# Antibody Fv designs against a T9SS type A sorting domain-containing protein from Bacteroides cellulosilyticus

Target sequence: MYRSIDINKEGNIKIKYELKQNNDISLLLYDLEGRQLFAKSAVSQLSGHYHETIQIEKQSRGKYLLIIIVGDKKYVEKIVKF

Starting Fv, with heavy (HC) and light (LC) chains each numbered sequentially: VH: EVQLLESGGGLVQPGGSLRLSCAASGFTGDILDSTWVRQAPGKGLEWVSSINRNGSSTYYADSVKGRFTISRDNSKNTLYLQMNSLRAEDTAVYYCAKEYVSGPGLVLKTLWGRGTLVTVSS VL: DIQMTQSPSSLSASVGDRVTITCRASQSVGNVLNWYQQKPGKAPKLLIYAASNLQSGVPSRFSGSGSGTDFTLTISSLQPEDFATYYCQQDFSKPWTFGQGTKLEIK

The two are predicted to dock like this:
């Protein structure tokens, strides 16, 4: 799956992704203590290109875990906030 | 310390039923997928069934579809496998496994239980 | 389903040897690949997660590498307690699939 993950100057995570077919999607973000900071899910999201912003500007500098679930597949990304 | 403990295994006749339970203790992280894996004597590991984090999706190996039902009770931190119409081929040690986010290390980890033996024999 | 093929199926080696076990996926699993050690009568023990990350408490002689379809588990200096069966497992998609296992015997 095509995906692009960046953190902007404000310290917010920008996620771009493409669904080539309708699918379930979940975006989950966790901190170093294992606490879920963000969760967004959609059932049978239409094919297309999507942009999502997760606001973490008030969160500490450091590492975060982003999990993207697309149907029966999962993508695991580490994010560093400077 | 986080632990998973399976129970409900035993000896059962073909065509019978068993309900396996997997209790989690000491668990504080967010749980994603919960899974049953089995291992027949002398054989490799075989995935049996999974349930996703919110319970909305369940998945089954072809060999158990229609006979086994995975479920969970989040209030009791317990995963279940209802096994009906058991066959000799279902004889195995059944493990539960749970994916969780580990804060330290910031990783998705899998914790395994100790296993419970199911024997299907006349 | 993503098929996982391990090589070799079995291996004999001496204490102190460098041992390499490979795992091939039938389609890309990115880096979402685990390695397990299993001794008779015991549950699988996680050694390596996300292809190359060493699980806490696992000796540093264990390492993993690879991404996509080709993965390697390496034991840099074999110890007597390392005789076991080793499994790779993809956690990228359902169903989970395991390699058939590699039985490591120590001479």
């Amino acid at each position: 799956m095509y995906r692009s993950i960046d953190i902007n100057k404000e310290g917010n995570i920008k996620i771009k992704y493409e669904l080539k077919q309708n699918n379930d999607i979940s975006l989950l973000l966790y901190d170093l203590e294992g606490r879920q900071l963000f969760a967004k899910s959609a059932v049978s999201q239409l094919s297309g290109h999507y942009h999502e912003t997760i606001q973490i500007e008030k969160q500490s500098r450091g590492k975060y875990l982003l999990i993207i679930i697309v149907g029966d597949k999962k993508y695991v990304e580490k994010i560093v906030k400077f | 310390e986080v632990q998973l403990l399976e129970s409900g295994g035993g000896l059962v006749q073909p065509g019978g039923s068993l309900r396996l339970s997997c209790a989690a203790s000491g668990f504080t992280g967010d749980i994603l997928d919960s899974t049953w894996v089995r291992q027949a004597p002398g054989k490799g590991l075989e995935w049996v069934s999974s349930i996703n984090r919110n319970g909305s999706s369940t998945y089954y190996a072809d060999s158990v579809k229609g006979r086994f039902t995975i479920s969970r009770d989040n209030s009791k931190n317990t995963l279940y496998l209802q096994m009906n119409s058991l066959r000799a081929e279902d004889t195995a040690v059944y493990y539960c496994a749970k994916e969780y986010v580990s804060g330290p290390g910031l990783v998705l980890k899998t914790l395994w239980g100790r296993g419970t033996l199911v024997t299907v024999s006349s | 389903d993503i098929q996982m093929t391990q090589s070799p199926s079995s291996l004999s080696a001496s204490v102190g040897d460098r041992v390499t076990i490979t795992c091939r996926a039938s389609q890309s699993v990115g880096n979402v690949l685990n390695w397990y050690q299993q001794k008779p009568g015991k549950a699988p023990k996680l050694l390596i997660y996300a292809a190359s990350n060493l699980q806490s408490g696992v000796p540093s002689r264990f390492s993993g590498s690879g991404s996509g379809t080709d993965f390697t588990l390496t034991i840099s200096s074999l110890q007597p307690e390392d005789f076991a069966t080793y499994y790779c497992q993809q956690d990228f998609s359902k169903p989970w699939t395991f390699g058939q296992g590699t039985k490591l015997e120590i001479k």

All structures and effects described here came from computer prediction, and none was confirmed by experiment.

## HC Arg32, HC Phe59 and LC Gly93

The first design had arginine in place of HC Leu32, phenylalanine in place of HC Tyr59 and glycine in place of LC Ser93. The leucine had grazed target Leu28, Tyr30 and Ile67, while the tyrosine rested on target Asp72 and the serine on Lys73.

Computed binding went down, so the starting Fv remained the working design. No reliable pose emerged. Burying a charge near hydrophobic residues may have been costly, but the three mutations could not be separated.

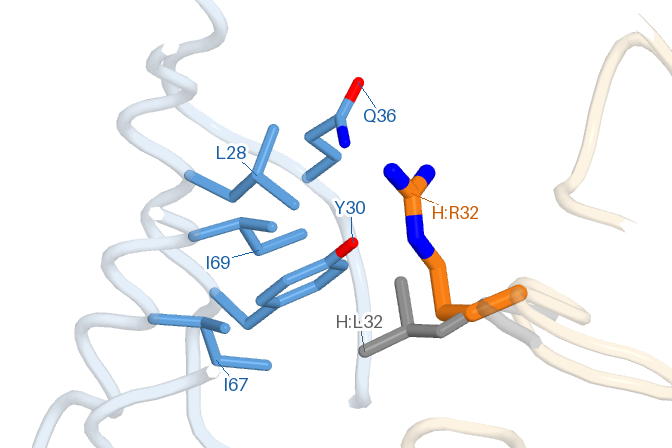
Arginine in place of HC Leu32 near target Leu28, Tyr30 and Ile67, with the old side chain gray, the new one orange and target residues blue. Here and below, any dashes link polar atoms that lie close in one sampled model; some don't hold up in repeat predictions, and the text doesn't count them.

## HC Gln105

Next came glutamine in place of HC Gly105, a CDR-H3 residue that only brushed target Lys78.

The calculation favored it, and this became the working design. The glutamine also hardly reached Lys78, so contacts did not explain the gain. Replacing a flexible glycine may have steadied the loop.

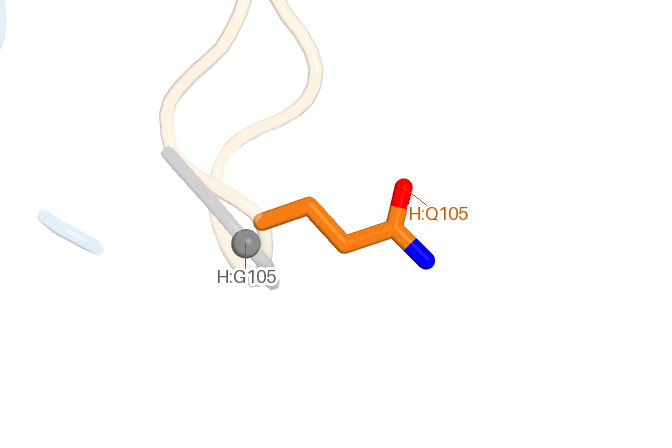
Glutamine in place of HC Gly105, with no target residue near enough to draw.

## LC Gly92

This design had glycine in place of LC Phe92. That CDR-L3 residue lay against target Lys73, Lys74 and Tyr75, and its backbone hydrogen-bonded to the backbone of Lys74.

Computed binding fell. The backbone bond survived, but the ring's packing disappeared, as did the contacts of HC Tyr59 with target Asp72 and LC Ser93 with Lys73. The ring probably helped seat the loop along this target strand.

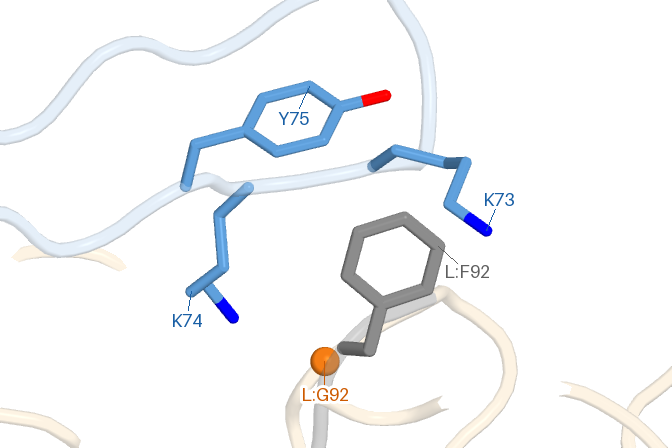
Glycine in place of LC Phe92, beside target Lys73, Lys74 and Tyr75.

## HC Tyr30, HC Met106 and LC Gln93

Here tyrosine went in place of HC Asp30, methionine in place of HC Leu106 and glutamine in place of LC Ser93. The aspartate had hydrogen-bonded to target Tyr30 and Gln36, the leucine had covered target Leu32, Lys63, Tyr64 and Leu65, and the serine had touched Lys73.

The set was disfavored by the calculation. Methionine added target Asp31 to the leucine's contacts, and glutamine hydrogen-bonded to Lys73. However, the tyrosine lost both of the aspartate's hydrogen bonds, and HC Asp33 lost its salt bridge to target Lys74. Those losses may have outweighed the additions.

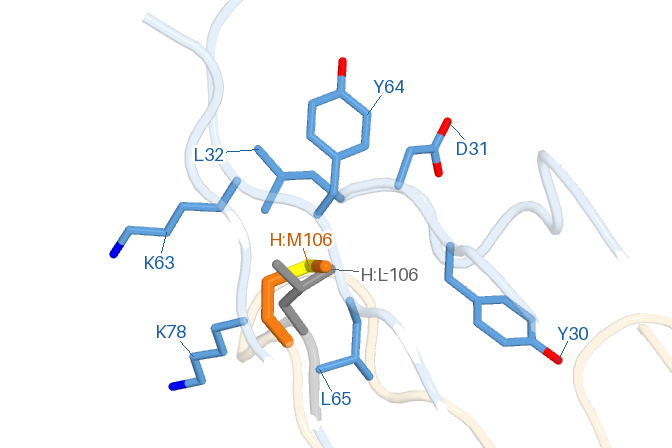
Methionine in place of HC Leu106, among target Asp31, Leu32, Lys63, Tyr64 and Leu65.

## HC Leu59, HC Met103 and LC Thr92

This design combined leucine in place of HC Tyr59, methionine in place of HC Gly103 and threonine in place of LC Phe92. The tyrosine had met target Asp72, the glycine had skimmed the target's Asp31–Gly34 loop, and the phenylalanine had spanned Lys73 to Tyr75.

Computed binding dropped sharply. Methionine settled against the loop, but leucine found no lasting contact, and threonine hydrogen-bonded to target Lys74 without replacing the ring's packing. The HC Asp33 salt bridge also vanished. Losing Phe92 probably contributed, given the glycine result there.

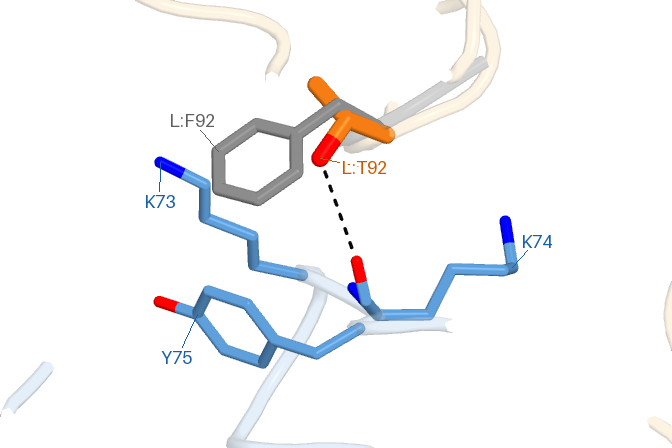
Threonine in place of LC Phe92, next to target Lys73, Lys74 and Tyr75.

## HC Trp32, LC Glu32 and LC Asp92

The mutations were tryptophan in place of HC Leu32, glutamate in place of LC Val32 and aspartate in place of LC Phe92. The leucine touched target Ile67, the valine had no consistent partner, and the phenylalanine lay along target Lys73 to Tyr75.

The calculation strongly disfavored this design and could not place it reliably. Acids near target lysines evidently did not offset the combined cost, which may have included crowding by tryptophan and loss of the Phe92 ring.

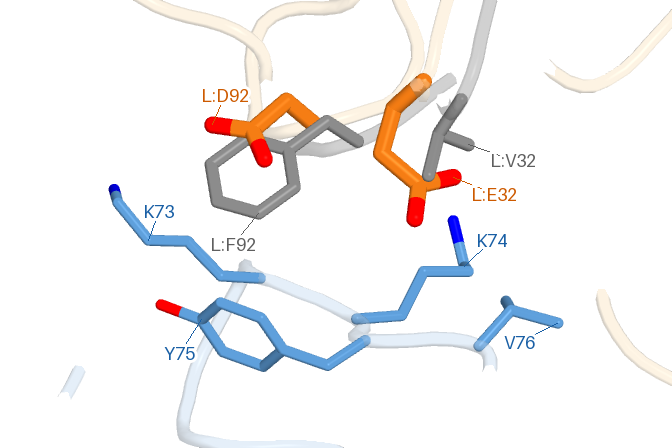
Aspartate in place of LC Phe92 and glutamate in place of LC Val32, overlaid on the earlier pose near target Lys73 to Val76.

## HC Trp104

Tryptophan was tried in place of HC Pro104, which lightly touched target Leu32.

Computed binding went down. A backbone-to-backbone hydrogen bond to target Leu32 appeared, but the large ring gained no packing. Proline's rigidity may have been worth more to CDR-H3 than that bond.

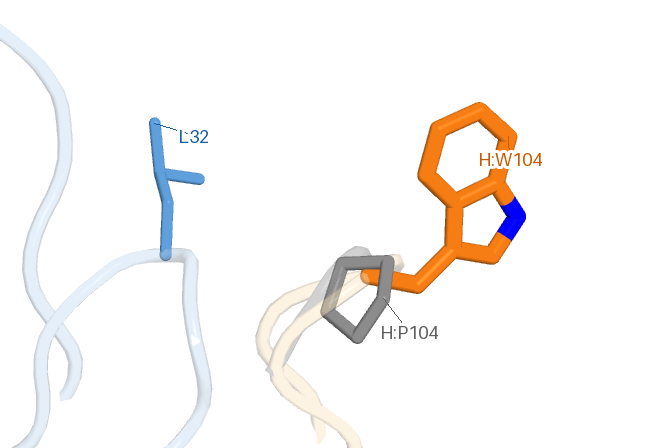
Tryptophan in place of HC Pro104, near target Leu32.

## LC Arg94

This design had arginine in place of LC Lys94. The lysine's backbone hydrogen-bonded to that of target Asp72, and its charge sat near the similarly positive Lys74.

Computed binding went up, making this the working design. Arginine kept the backbone bond, packed against target Asp72, formed a salt bridge with it and hydrogen-bonded to the Gly71 backbone. Its broad guanidinium group probably served this turn better than a single amine. LC Ser93 traded packing on target Lys73 for a hydrogen bond, while the HC Asp33 salt bridge and HC Tyr59 contact were lost.

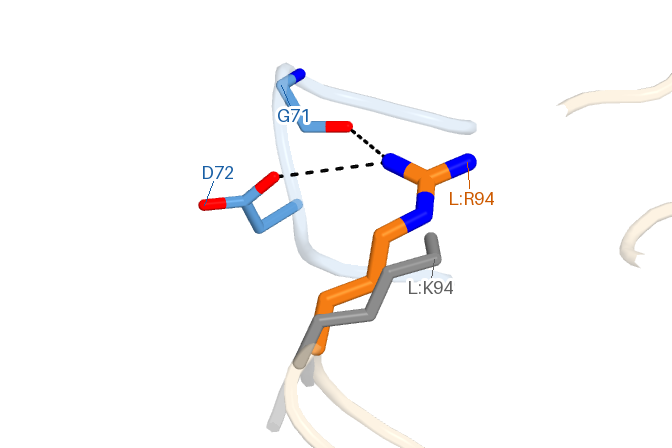
Arginine in place of LC Lys94, beside target Gly71 and Asp72.

## HC Lys108

Lysine went in place of HC Leu108, a CDR-H3 residue resting against target Lys74.

This was heavily disfavored by the calculation. The new lysine still touched Lys74, and HC Asp33 regained its salt bridge, but LC Asp91 lost a backbone hydrogen bond to that target residue. In this setting, a second positive charge may have disturbed the arrangement around Lys74.

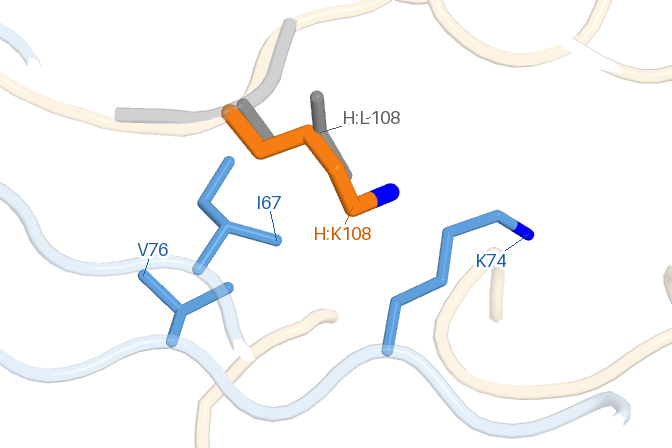
Lysine in place of HC Leu108, with target Ile67, Lys74 and Val76.

## HC Ala103

Alanine was tested in place of HC Gly103, which only skirted target Asp31 to Gly34.

Computed binding held about level, and glycine stayed. The methyl group met target Glu33, and HC Leu108 picked up Val76. These small nonpolar contacts apparently added little.

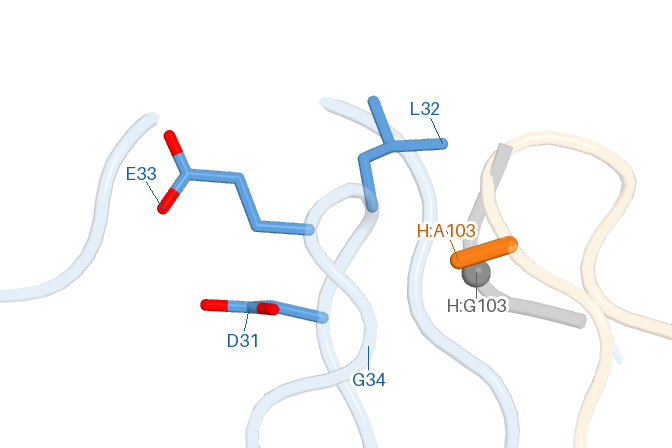
Alanine in place of HC Gly103, beside target Asp31 to Gly34.

## HC Leu103

Another design put leucine in place of HC Gly103, at the same glancing contact with the target loop.

The calculation was indifferent, leaving the working design unchanged. Leucine lay against target Glu33 and Gly34, while HC Val101 gained contact with Leu65 and HC Leu106 with Asp31. The acidic loop seemed to tolerate hydrophobic bulk without rewarding it.

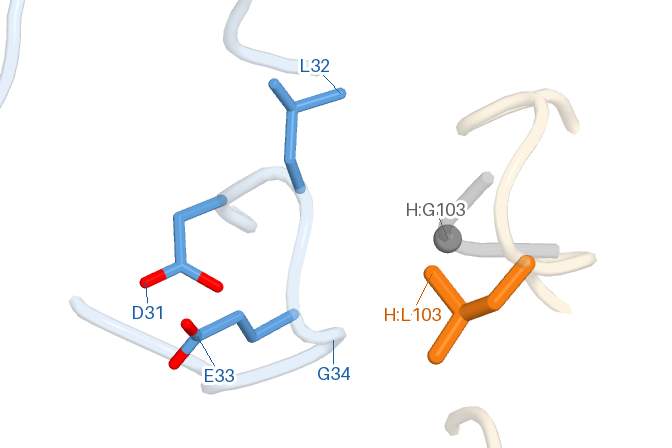
Leucine in place of HC Gly103, beside target Asp31 to Gly34.

## HC Ala106

This design had alanine in place of HC Leu106, whose side chain reached target Leu32, Lys63, Tyr64 and Leu65.

Computed binding barely moved, and leucine was retained. Alanine touched only target Leu32, adding a backbone hydrogen bond to it. HC Val101 gained packing on target Leu65, while HC Glu99 and Leu108 lost theirs on Lys74. The loop may have resettled enough to compensate for the missing side chain.

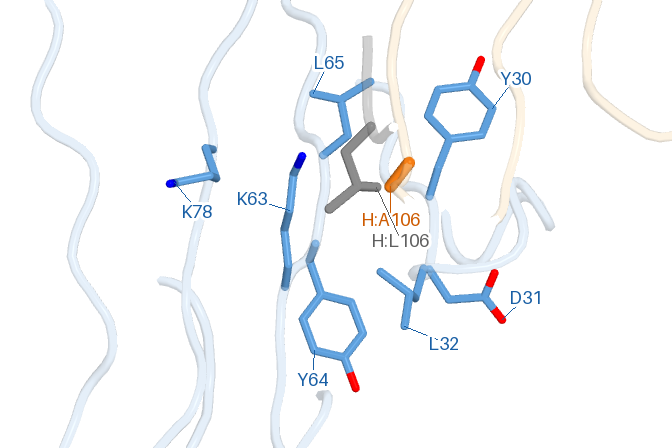
Alanine in place of HC Leu106, with target Leu32, Lys63, Tyr64 and Leu65.

## LC Asp93

Aspartate went in place of LC Ser93, which hydrogen-bonded to target Lys73 and the Asp72 backbone.

The calculation disfavored the mutation. Aspartate formed a salt bridge with target Lys73, but lost the bond to Asp72 and brought a negative charge close to it. Neutral serine probably suited these oppositely charged neighbors better.

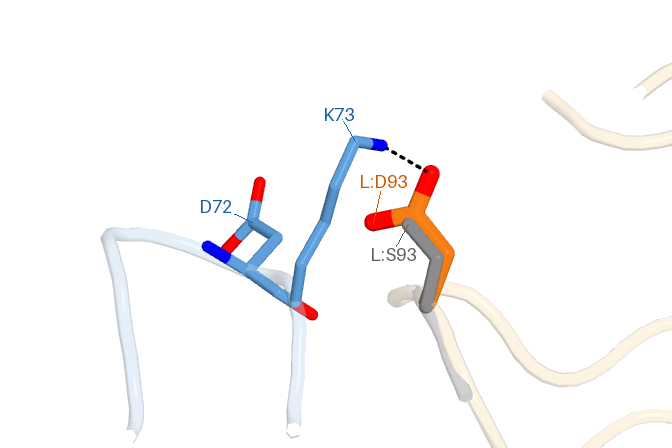
Aspartate in place of LC Ser93, near target Asp72 and Lys73.

## HC Tyr30, HC Phe108 and LC Phe93

Three aromatics entered together: tyrosine in place of HC Asp30, phenylalanine in place of HC Leu108 and phenylalanine in place of LC Ser93. The originals had engaged target Tyr30 and Gln36, Lys74, and Asp72 and Lys73, respectively.

Computed binding fell steeply, with no dependable pose to inspect. Swapping two small hydrogen-bonding residues for rings was a plausible cause, although no single mutation could be blamed.

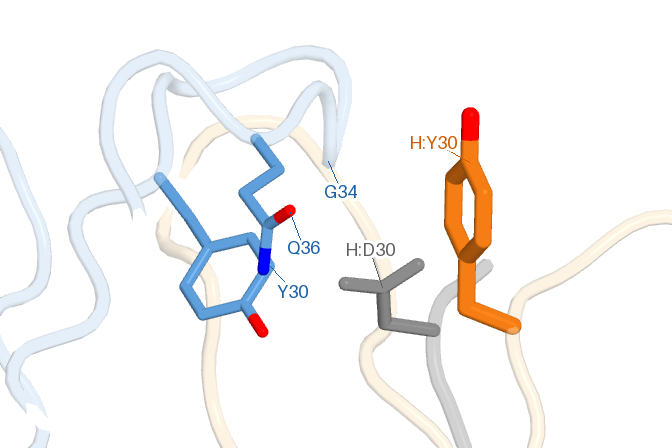
Tyrosine in place of HC Asp30, overlaid on the earlier pose near target Tyr30, Gly34 and Gln36.

## HC Asp56, HC Thr103 and HC Lys108

This design carried aspartate in place of HC Ser56, threonine in place of HC Gly103 and lysine in place of HC Leu108. The serine had no regular target contact, the glycine grazed target Asp31 to Gly34, and the leucine leaned on Lys74.

The combination was favored by the calculation and became the working design. Threonine hydrogen-bonded to the target Leu32 backbone and packed against Leu32 and Glu33. Lysine touched target Lys74 and Val76, while aspartate stayed off the interface. HC Leu32 and Asp33 closed on target Lys74, with Asp33 forming a salt bridge, as LC Asp91 lost its bonds to it. Since Lys108 alone had been heavily disfavored, its effect apparently depended on, or was outweighed by, the accompanying mutations.

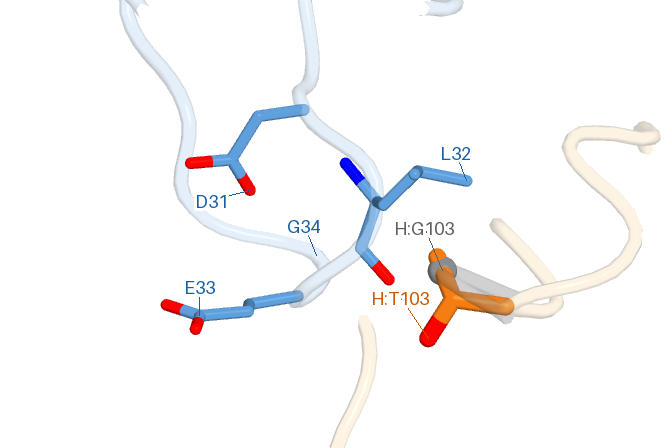
Threonine in place of HC Gly103, beside target Asp31 to Gly34.

## LC Asp32

Aspartate was tried in place of LC Val32, a CDR-L1 residue that now rested on target Val76.

Computed binding was essentially unchanged, so valine stayed. The aspartate only brushed target Lys74 and Val76, forming no salt bridge. HC Arg53 gained a hydrogen bond to target Ser41, and HC Asp33 lost packing on Lys74. The valine's contact was probably minor.

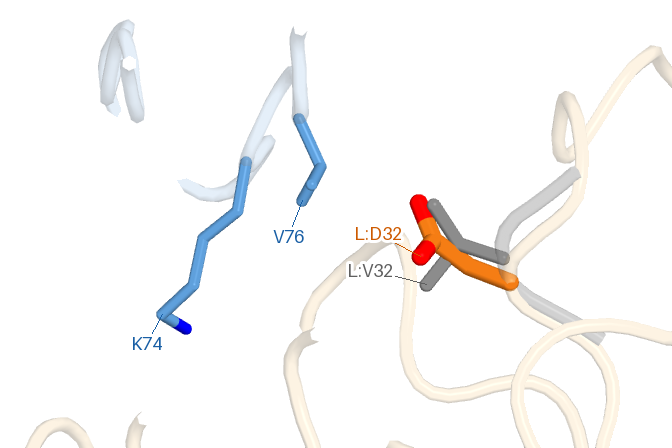
Aspartate in place of LC Val32, near target Lys74 and Val76.

## HC Gly103

This design put glycine back in place of HC Thr103, which contacted target Leu32 and Glu33 and hydrogen-bonded to the Leu32 backbone.

Computed binding went down sharply, and threonine was kept. Glycine hardly reached target Leu32. HC Gln105 also lost a backbone hydrogen bond to target Lys78, and HC Leu32 lost contact with Lys74. This isolated threonine's importance alongside HC Asp56 and Lys108. Its hydroxyl probably anchored CDR-H3 in a way that alanine and leucine could not.

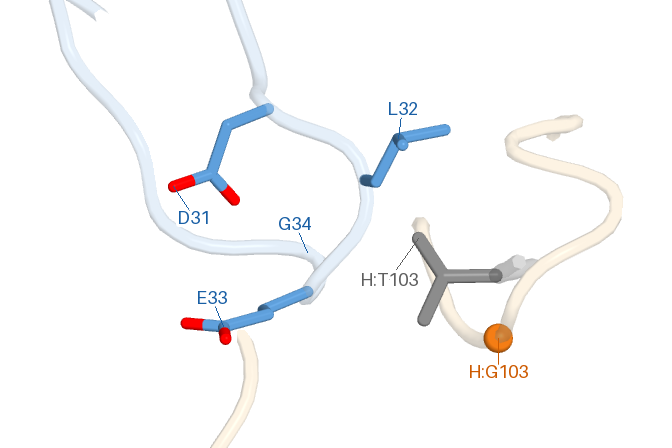
Glycine in place of HC Thr103, beside target Asp31 to Gly34.

## What the predictions favored against this target

The best design carried HC Asp56, Thr103, Gln105 and Lys108, plus LC Arg94. Its computed binding was far above that of the starting Fv, and its interface was predicted with confidence.

Final sequence: VH: EVQLLESGGGLVQPGGSLRLSCAASGFTGDILDSTWVRQAPGKGLEWVSSINRNGDSTYYADSVKGRFTISRDNSKNTLYLQMNSLRAEDTAVYYCAKEYVSTPQLVKKTLWGRGTLVTVSS VL: DIQMTQSPSSLSASVGDRVTITCRASQSVGNVLNWYQQKPGKAPKLLIYAASNLQSGVPSRFSGSGSGTDFTLTISSLQPEDFATYYCQQDFSRPWTFGQGTKLEIK

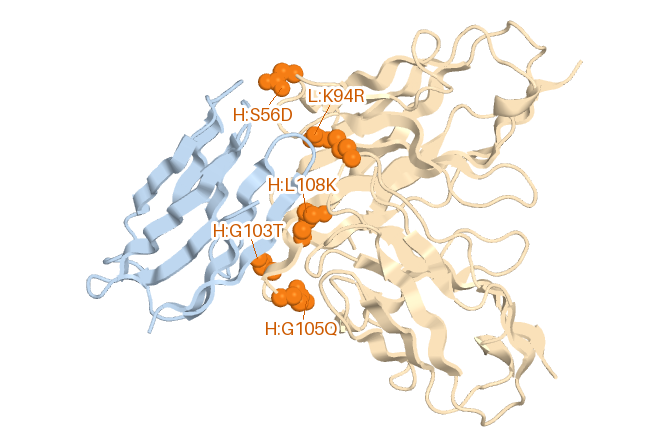
The final complex, with the target pale blue, the binder pale orange and side chains differing from the start as orange spheres.

The predictions favored gripping two target regions. Along Gly71 to Tyr75, they preferred an aromatic ring at LC 92, neutral serine at LC 93 and arginine at LC 94, with HC Asp33 and Glu99 pairing with target Lys74. At the Asp31–Gly34 loop, they preferred threonine at HC 103, bonded to the target backbone, and proline beside it at HC 104. Glutamine at HC 105 was favored over glycine for reasons that remained unclear.

HC Asp30 bonded to target Tyr30 and Gln36, and HC Val101 covered target Tyr30 and Leu65, though neither was tested alone. HC 106 and LC 32 tolerated substitution, and nonpolar bulk at HC 103 gained nothing measurable in the calculation.

The changes to avoid, according to the predictions, were removing the LC Phe92 ring, placing an acid beside target Asp72, putting tryptophan at HC 104 and introducing HC Lys108 without HC Thr103.